The target is a DUF3127 domain-containing protein.

Target sequence: MEIKGRVVANLGVQKGRSKAGNEWSKATVVVEYGDQYPKKIALDNMKNADSFGALEVGTEGTFHIEVESREFNGRWYTSVNCWKWETTQQAPAQPVQQPVYQQTQAPKDDMGDPLPF

Starting nanobody, numbered sequentially: QVQLVESGGGLVQAGGSLRLSCAVSGRTSSIAFMGWFRQAPGKEREFVAGIDWNYDVTYVADSAKGRFTISRDNAKNSVYLQMDSLKPEDTALYYCAATAYVNYEDLDDPDEFQYWGQGTQVTVSS

In silico complex, binder last:
Amino acid sequence: MEIKGRVVANLGVQKGRSKAGNEWSKATVVVEYGDQYPKKIALDNMKNADSFGALEVGTEGTFHIEVESREFNGRWYTSVNCWKWETTQQAPAQPVQQPVYQQTQAPKDDMGDPLPF
Amino acid sequence: QVQLVESGGGLVQAGGSLRLSCAVSGRTSSIAFMGWFRQAPGKEREFVAGIDWNYDVTYVADSAKGRFTISRDNAKNSVYLQMDSLKPEDTALYYCAATAYVNYEDLDDPDEFQYWGQGTQVTVSS
Repeated sequence: MEIKGRVVANLGVQKGRSKAGNEWSKATVVVEYGDQYPKKIALDNMKNADSFGALEVGTEGTFHIEVESREFNGRWYTSVNCWKWETTQQAPAQPVQQPVYQQTQAPKDDMGDPLPF
Repeated sequence: QVQLVESGGGLVQAGGSLRLSCAVSGRTSSIAFMGWFRQAPGKEREFVAGIDWNYDVTYVADSAKGRFTISRDNAKNSVYLQMDSLKPEDTALYYCAATAYVNYEDLDDPDEFQYWGQGTQVTVSS
């Protein structure tokens, strides 16, 4: 399913290593969406956590999500996997510039047309 | 409520390949993470590979990196372990395991898995 919205919080990238040395990463951002009564949803990504976690507050876009709930010991746990996202700003042709500064400048590239909210 | 059945084990010469399958039945919506473990005689079960069903991320133990690949087929409710470049030290009983909840710090700990198959034997001759 798709959510068209704006990033209103970035909770950062959690990183860790299991006891046997398997590395994992999880990025979480909060998107506000909806019309007259906006709602907020926390979106997670593990497969591309550094890229997802680089989205800055104010970024508008379309977020492709999969929502699932699983039962464990009588409790239900819900995951919201954002597996693809598209910013509304036209992507600049900047593959030639890949400094650490560009990682911190990702928000400036969200200058496309805003989605209605 | 989840049942796991492994298949595809057998005898193979070193350098050969096998594909293990884990057929999942019952309440498959209760699975968040699946793994392959192996146990050689006189040794503890060890993690081989795992797949996160929520986030589509895979993990492979260092001893198997570059040789083993874990994948899933949602249409068949199955998880596969493709084993290439097999070595005699890969000889073990291979188990499929699953859990509804992932503690990522312990994603490779057998004590964190709720459901287990019966195992399929892999024997690699020199």

All structures and binding outcomes are computed predictions, and none has been checked by experiment.

## W53Y and Y55D

W53Y with Y55D, both in CDR2, is a heavy loss for predicted binding. In the starting design, binder Y55 hydrogen-bonds to target D44 and rests against D44, M46 and N81, while binder W53 only grazes target R70. The variant cannot be placed reliably, but an aspartate would plausibly remove aromatic packing and be repelled by D44.

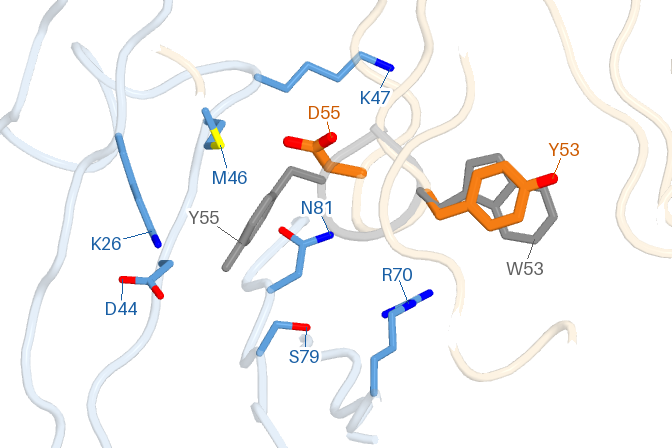
Y55D and W53Y overlaid on the earlier pose near target D44, M46, R70 and N81, with old side chains gray, new ones orange and target residues blue. These views use one predicted model apiece and draw its polar contacts as dashes; the text goes by what most predictions agree on, which may be fewer bonds.

## N54G and D108S

With N54G and D108S, predicted binding gets far worse. Binder N54 originally hydrogen-bonds to target R70, S79 and N81, and binder D108 to target S18, N22 and the A20 backbone. No dependable pose emerges. Both polar networks may suffer from the smaller residues, and the starting design is retained.

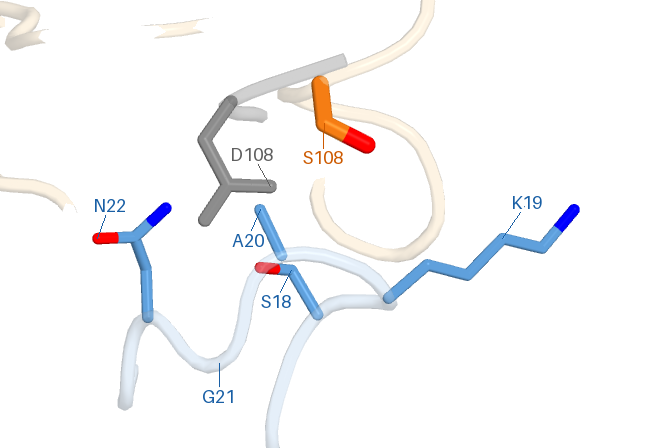
D108S beside target S18, A20 and N22.

## Y59W and E105D

Against the starting design, the Y59W and E105D variant is predicted to bind more tightly. Binder Y59 lay against target N22 and W24, whereas W59 meets N22 and M46 and hydrogen-bonds to the E23 backbone. In CDR3, D105 exchanges a backbone bond with target K19 for hydrogen bonds to W24 and the R17 backbone, and also presses against W24. The larger ring, the shorter acid or both may fit better, and both replacements carry forward.

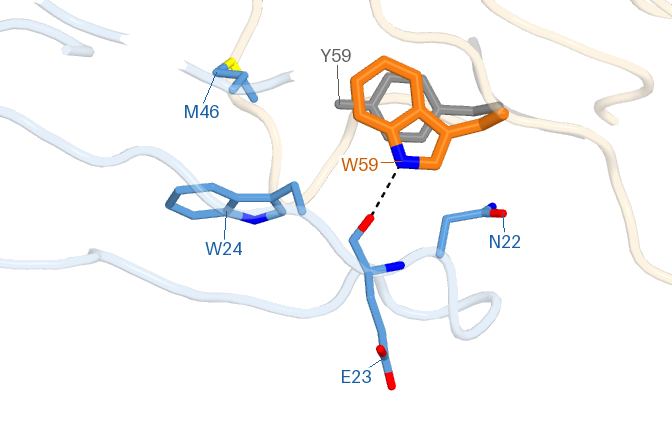
Y59W among target N22, E23, W24 and M46.

## A32H and D108P

Compared with the best design so far, A32H with D108P ranks far lower for predicted binding. Binder A32 sat against target R70, and binder D108 hydrogen-bonded to target S18 and N22. Histidine may crowd R70, and proline cannot reproduce the carboxylate's bonds, although the variant's pose is too uncertain to confirm either explanation.

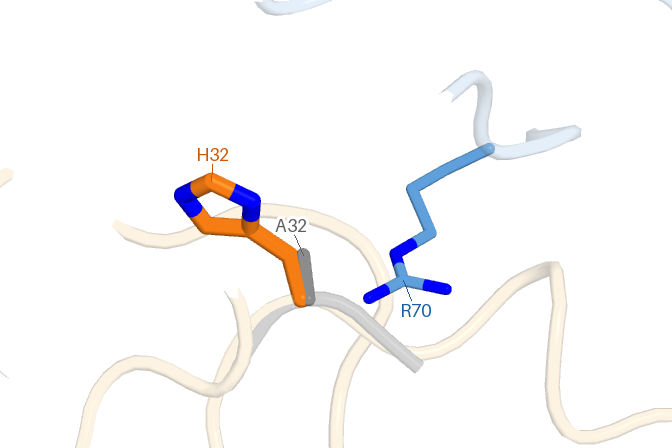
A32H overlaid on the earlier pose beside target R70.

## T28N and L107Y

T28N with L107Y counts as a loss for predicted binding. Binder position 28 makes no lasting contact before or after. Binder Y107 keeps leucine's contact with target N22 and adds S18, but binder W59 loses N22. Other contacts are both gained and lost, leaving no clear explanation for the decline.

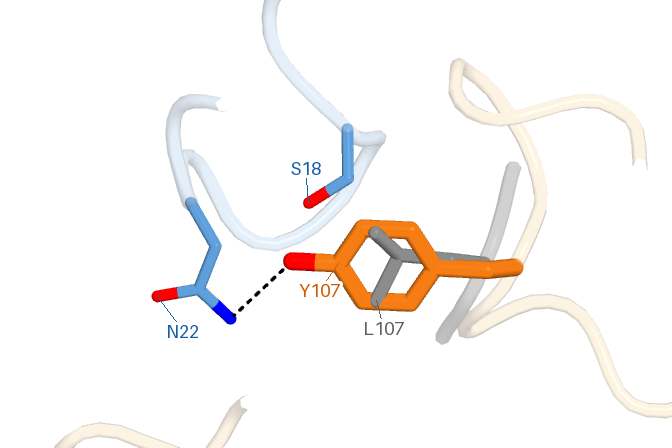
L107Y next to target S18 and N22.

## S29K and W59F

For S29K with W59F, predicted binding stays about where it was. Binder position 29 remains at the fringe of the interface. Binder F59 lies against target N22 and W24 but lacks tryptophan's M46 contact and bond to the E23 backbone. That bond may be dispensable, or offset by gains elsewhere. Neither replacement is kept.

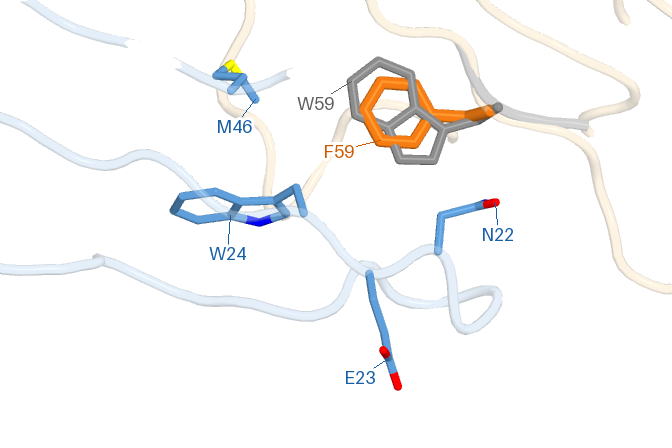
W59F among target N22, E23, W24 and M46.

## A32D and V57Y

Relative to the best design so far, the A32D and V57Y variant is predicted to bind more weakly. Binder D32 gains a salt bridge to target R70, while binder Y57 keeps valine's contact with target K47 but loses M46. Compact valine may fit the methionine better, or the charge at position 32 may cost more to desolvate than its bridge returns.

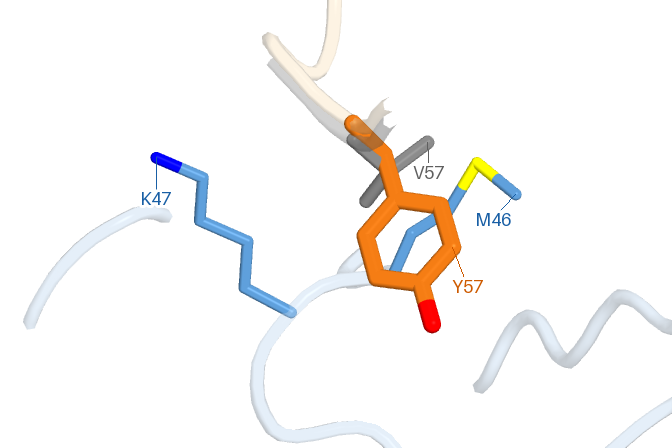
V57Y beside target M46 and K47.

## S29G and S30D

Benchmarked against the best design so far, S29G with S30D ranks higher for predicted binding. Both CDR1 serines only brushed the target. Binder G29 now forms a backbone hydrogen bond to target R70, which binder D30 lightly touches. Elsewhere, binder Y101 gains target Y77, and binder R27 loses its salt bridge to target E71. Glycine's flexibility may let the loop settle against R70, though the replacements are not tested separately. Both carry forward.

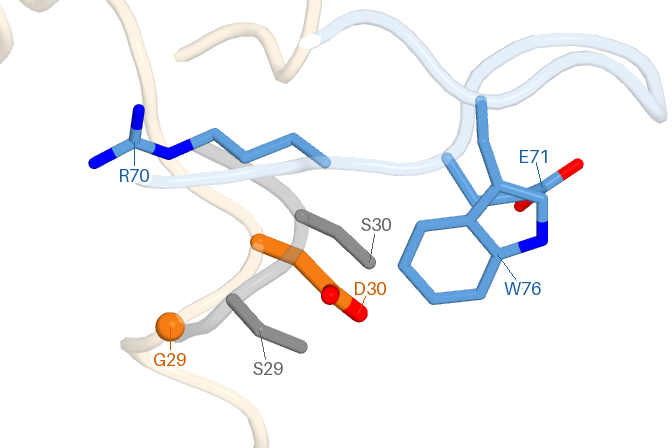
S29G and S30D near target R70, E71 and W76.

## A100E and Y101I

A100E with Y101I is a major setback for predicted binding. Binder position 100 makes only marginal contact with either side chain. Binder Y101 spanned target F72 and Y77, whereas I101 reaches only F72, suggesting that isoleucine covers this aromatic patch poorly. Binder N54 also loses its bond to target R70.

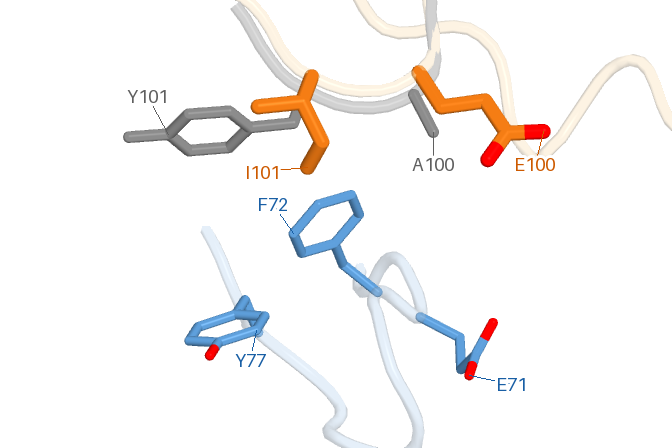
Y101I and A100E near target E71, F72 and Y77.

## A32E and Y55W

With A32E and Y55W, modelled binding falls sharply. Binder E32 still lies against target R70, without a salt bridge. Binder W55 gives up tyrosine's hydrogen bond to target D44 and spreads toward N45, C82 and W83. The bulkier ring may displace neighboring binder N54, which loses its bonds to target S79 and N81.

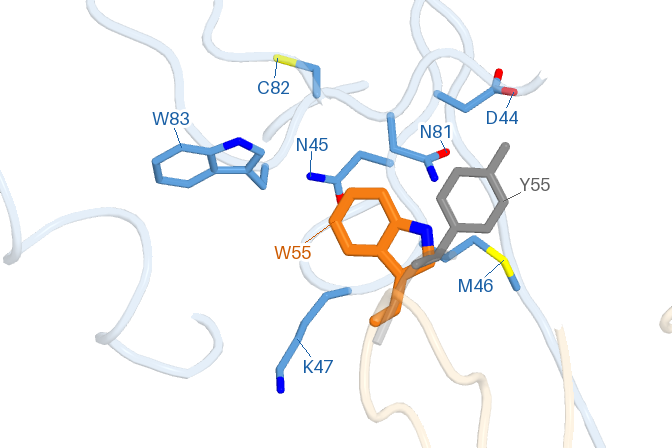
Y55W among target D44, M46, N81 and W83.

## Y101F and D105Q

Next to the best design so far, the Y101F and D105Q variant is expected to bind far more weakly. Without the hydroxyl, binder F101 keeps target F72 but loses Y77. Binder Q105 only skims target W24, where aspartate both packed and hydrogen-bonded. Either loss could contribute.

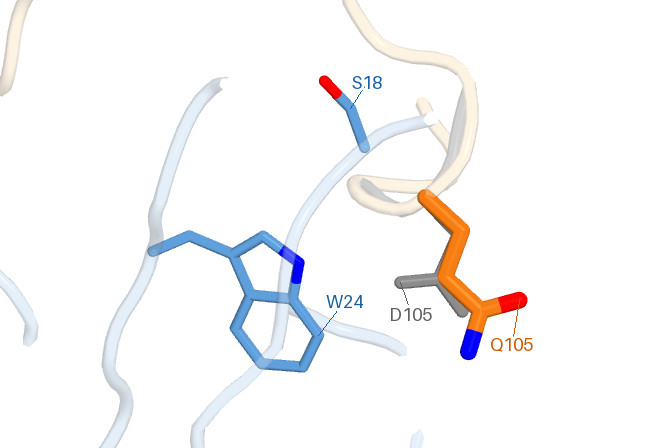
D105Q near target S18 and W24, with the old binder overlaid on the new pose.

## W53T and Y101F

W53T with Y101F ranks below the best design so far for predicted binding. Binder T53 gains a hydrogen bond to target R70, which tryptophan hardly reached, but binder F101 again loses target Y77. The repeated decline suggests that the tyrosine hydroxyl matters, although Y101F is not isolated in either variant.

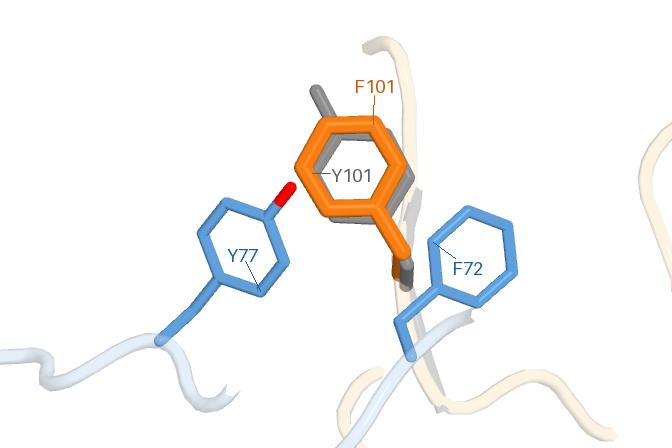
Y101F beside target F72 and Y77.

## A32D and Y55P

A32D with Y55P is a large loss for predicted binding. Binder D32 again forms a salt bridge with target R70, but binder P55 retains only target M46 and N81, losing K26, D44 and S79. The pose shifts, and binder N54 trades its bonds to target R70 and N81 for one to E68. Proline's small, rigid ring probably disturbs the seating of CDR2.

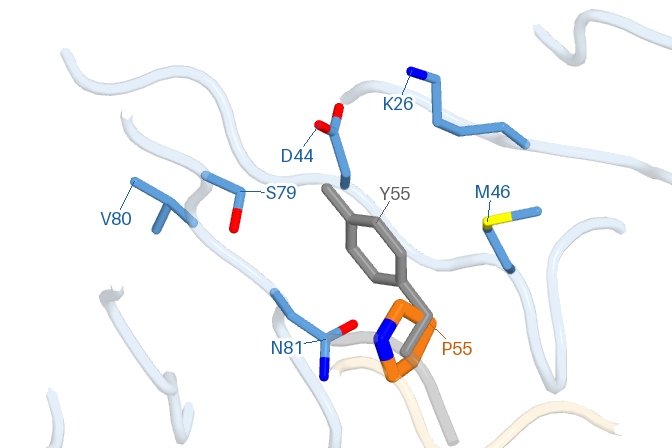
Y55P among target K26, D44, M46, S79 and N81.

## A100H and D105P

For A100H with D105P, predicted binding gets much worse. Binder H100 makes fuller contact with target F72 than alanine did. Binder P105 stays against target W24 but loses the hydrogen bond, suggesting that packing alone is insufficient there. Binder N54 also loses its bond to target S79, so the damage may extend beyond CDR3.

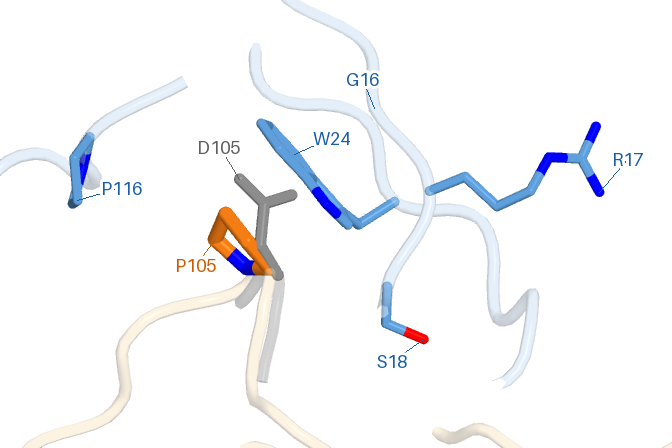
D105P near target R17, S18 and W24.

## A32Y and D105F

Set against the best design so far, the A32Y and D105F variant has far weaker predicted binding. Binder F105 contacts target G16 and W24 and makes a backbone bond with K19, but lacks aspartate's bond to W24. Binder Y32 remains against target R70, while binder I31 and N54 lose their hydrogen bonds to that arginine, possibly through crowding.

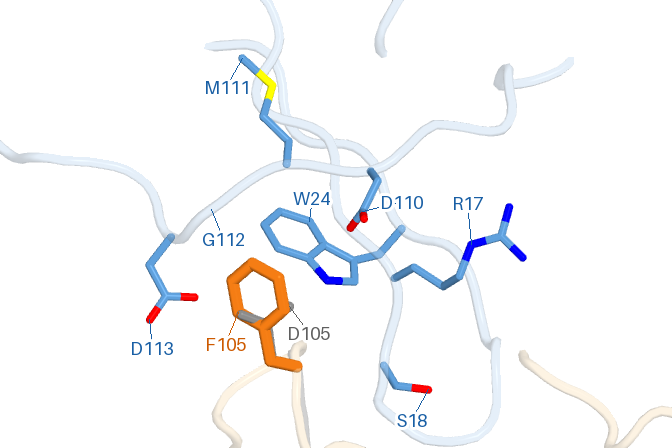
D105F near target R17, S18 and W24, with the old binder overlaid on the new pose.

## D30N and W53V

Compared with the best design so far, D30N with W53V ranks higher for predicted binding. Where binder D30 only grazed target R70, N30 rests against R70 and E71 and hydrogen-bonds to the E71 backbone. A neutral amide can donate that bond and may sit more easily beside glutamate. Binder V53 has no steady contact, so it gives up only a faint touch on target R70. Both replacements are kept, their separate effects unresolved.

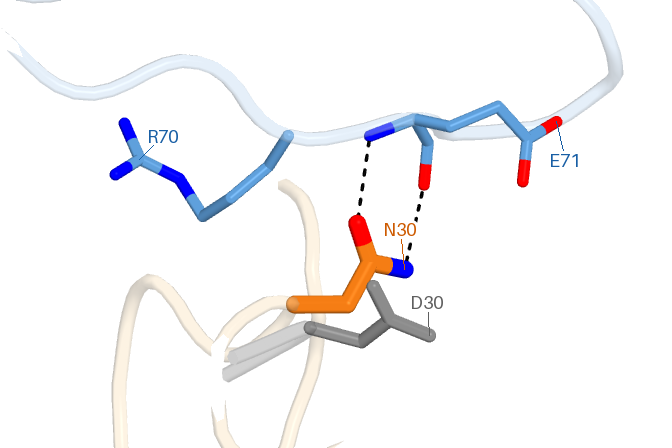
D30N beside target R70 and E71.

## Final design and target preferences

The overall best design carries S29G, S30N, W53V, Y59W and E105D relative to the start. Its predicted binding is far better, and its interface is modelled with confidence.

Final sequence: QVQLVESGGGLVQAGGSLRLSCAVSGRTGNIAFMGWFRQAPGKEREFVAGIDVNYDVTWVADSAKGRFTISRDNAKNSVYLQMDSLKPEDTALYYCAATAYVNYDDLDDPDEFQYWGQGTQVTVSS

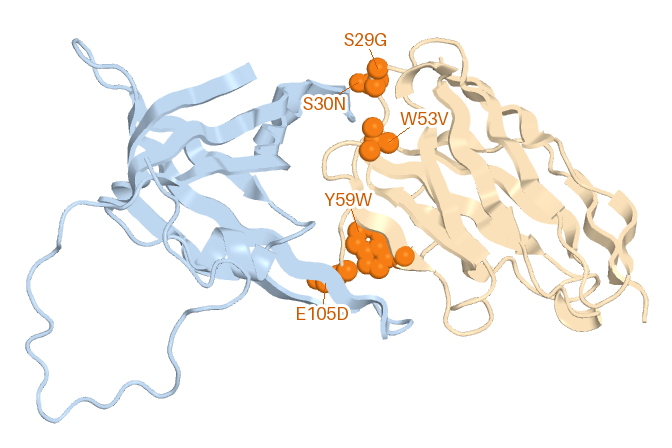
The final complex, with the target pale blue, the binder pale orange and side chains that differ from the start as orange spheres.

Because the replacements come in pairs, preferences at single positions are inferences. In CDR2, the predictions favor an amide at 54 bonding to target R70 and S79, tyrosine at 55 against target D44 and M46, compact valine at 57, and an aromatic ring at 59 near target N22. In CDR3, they favor tyrosine at 101 across target F72 and Y77, aspartate at 105 bonding to target W24, and aspartate at 108 bonding to target S18 and N22. In CDR1, they favor glycine at 29, asparagine at 30 and small alanine at 32 near target R70 and E71. Binder position 53 does not need a large ring.

The predictions argue against enlarging binder positions 32 or 100, replacing binder Y55 or Y101, and giving up the hydrogen bonds of binder N54, D105 or D108. Added packing or a new salt bridge does not rescue the variants that lose those bonds.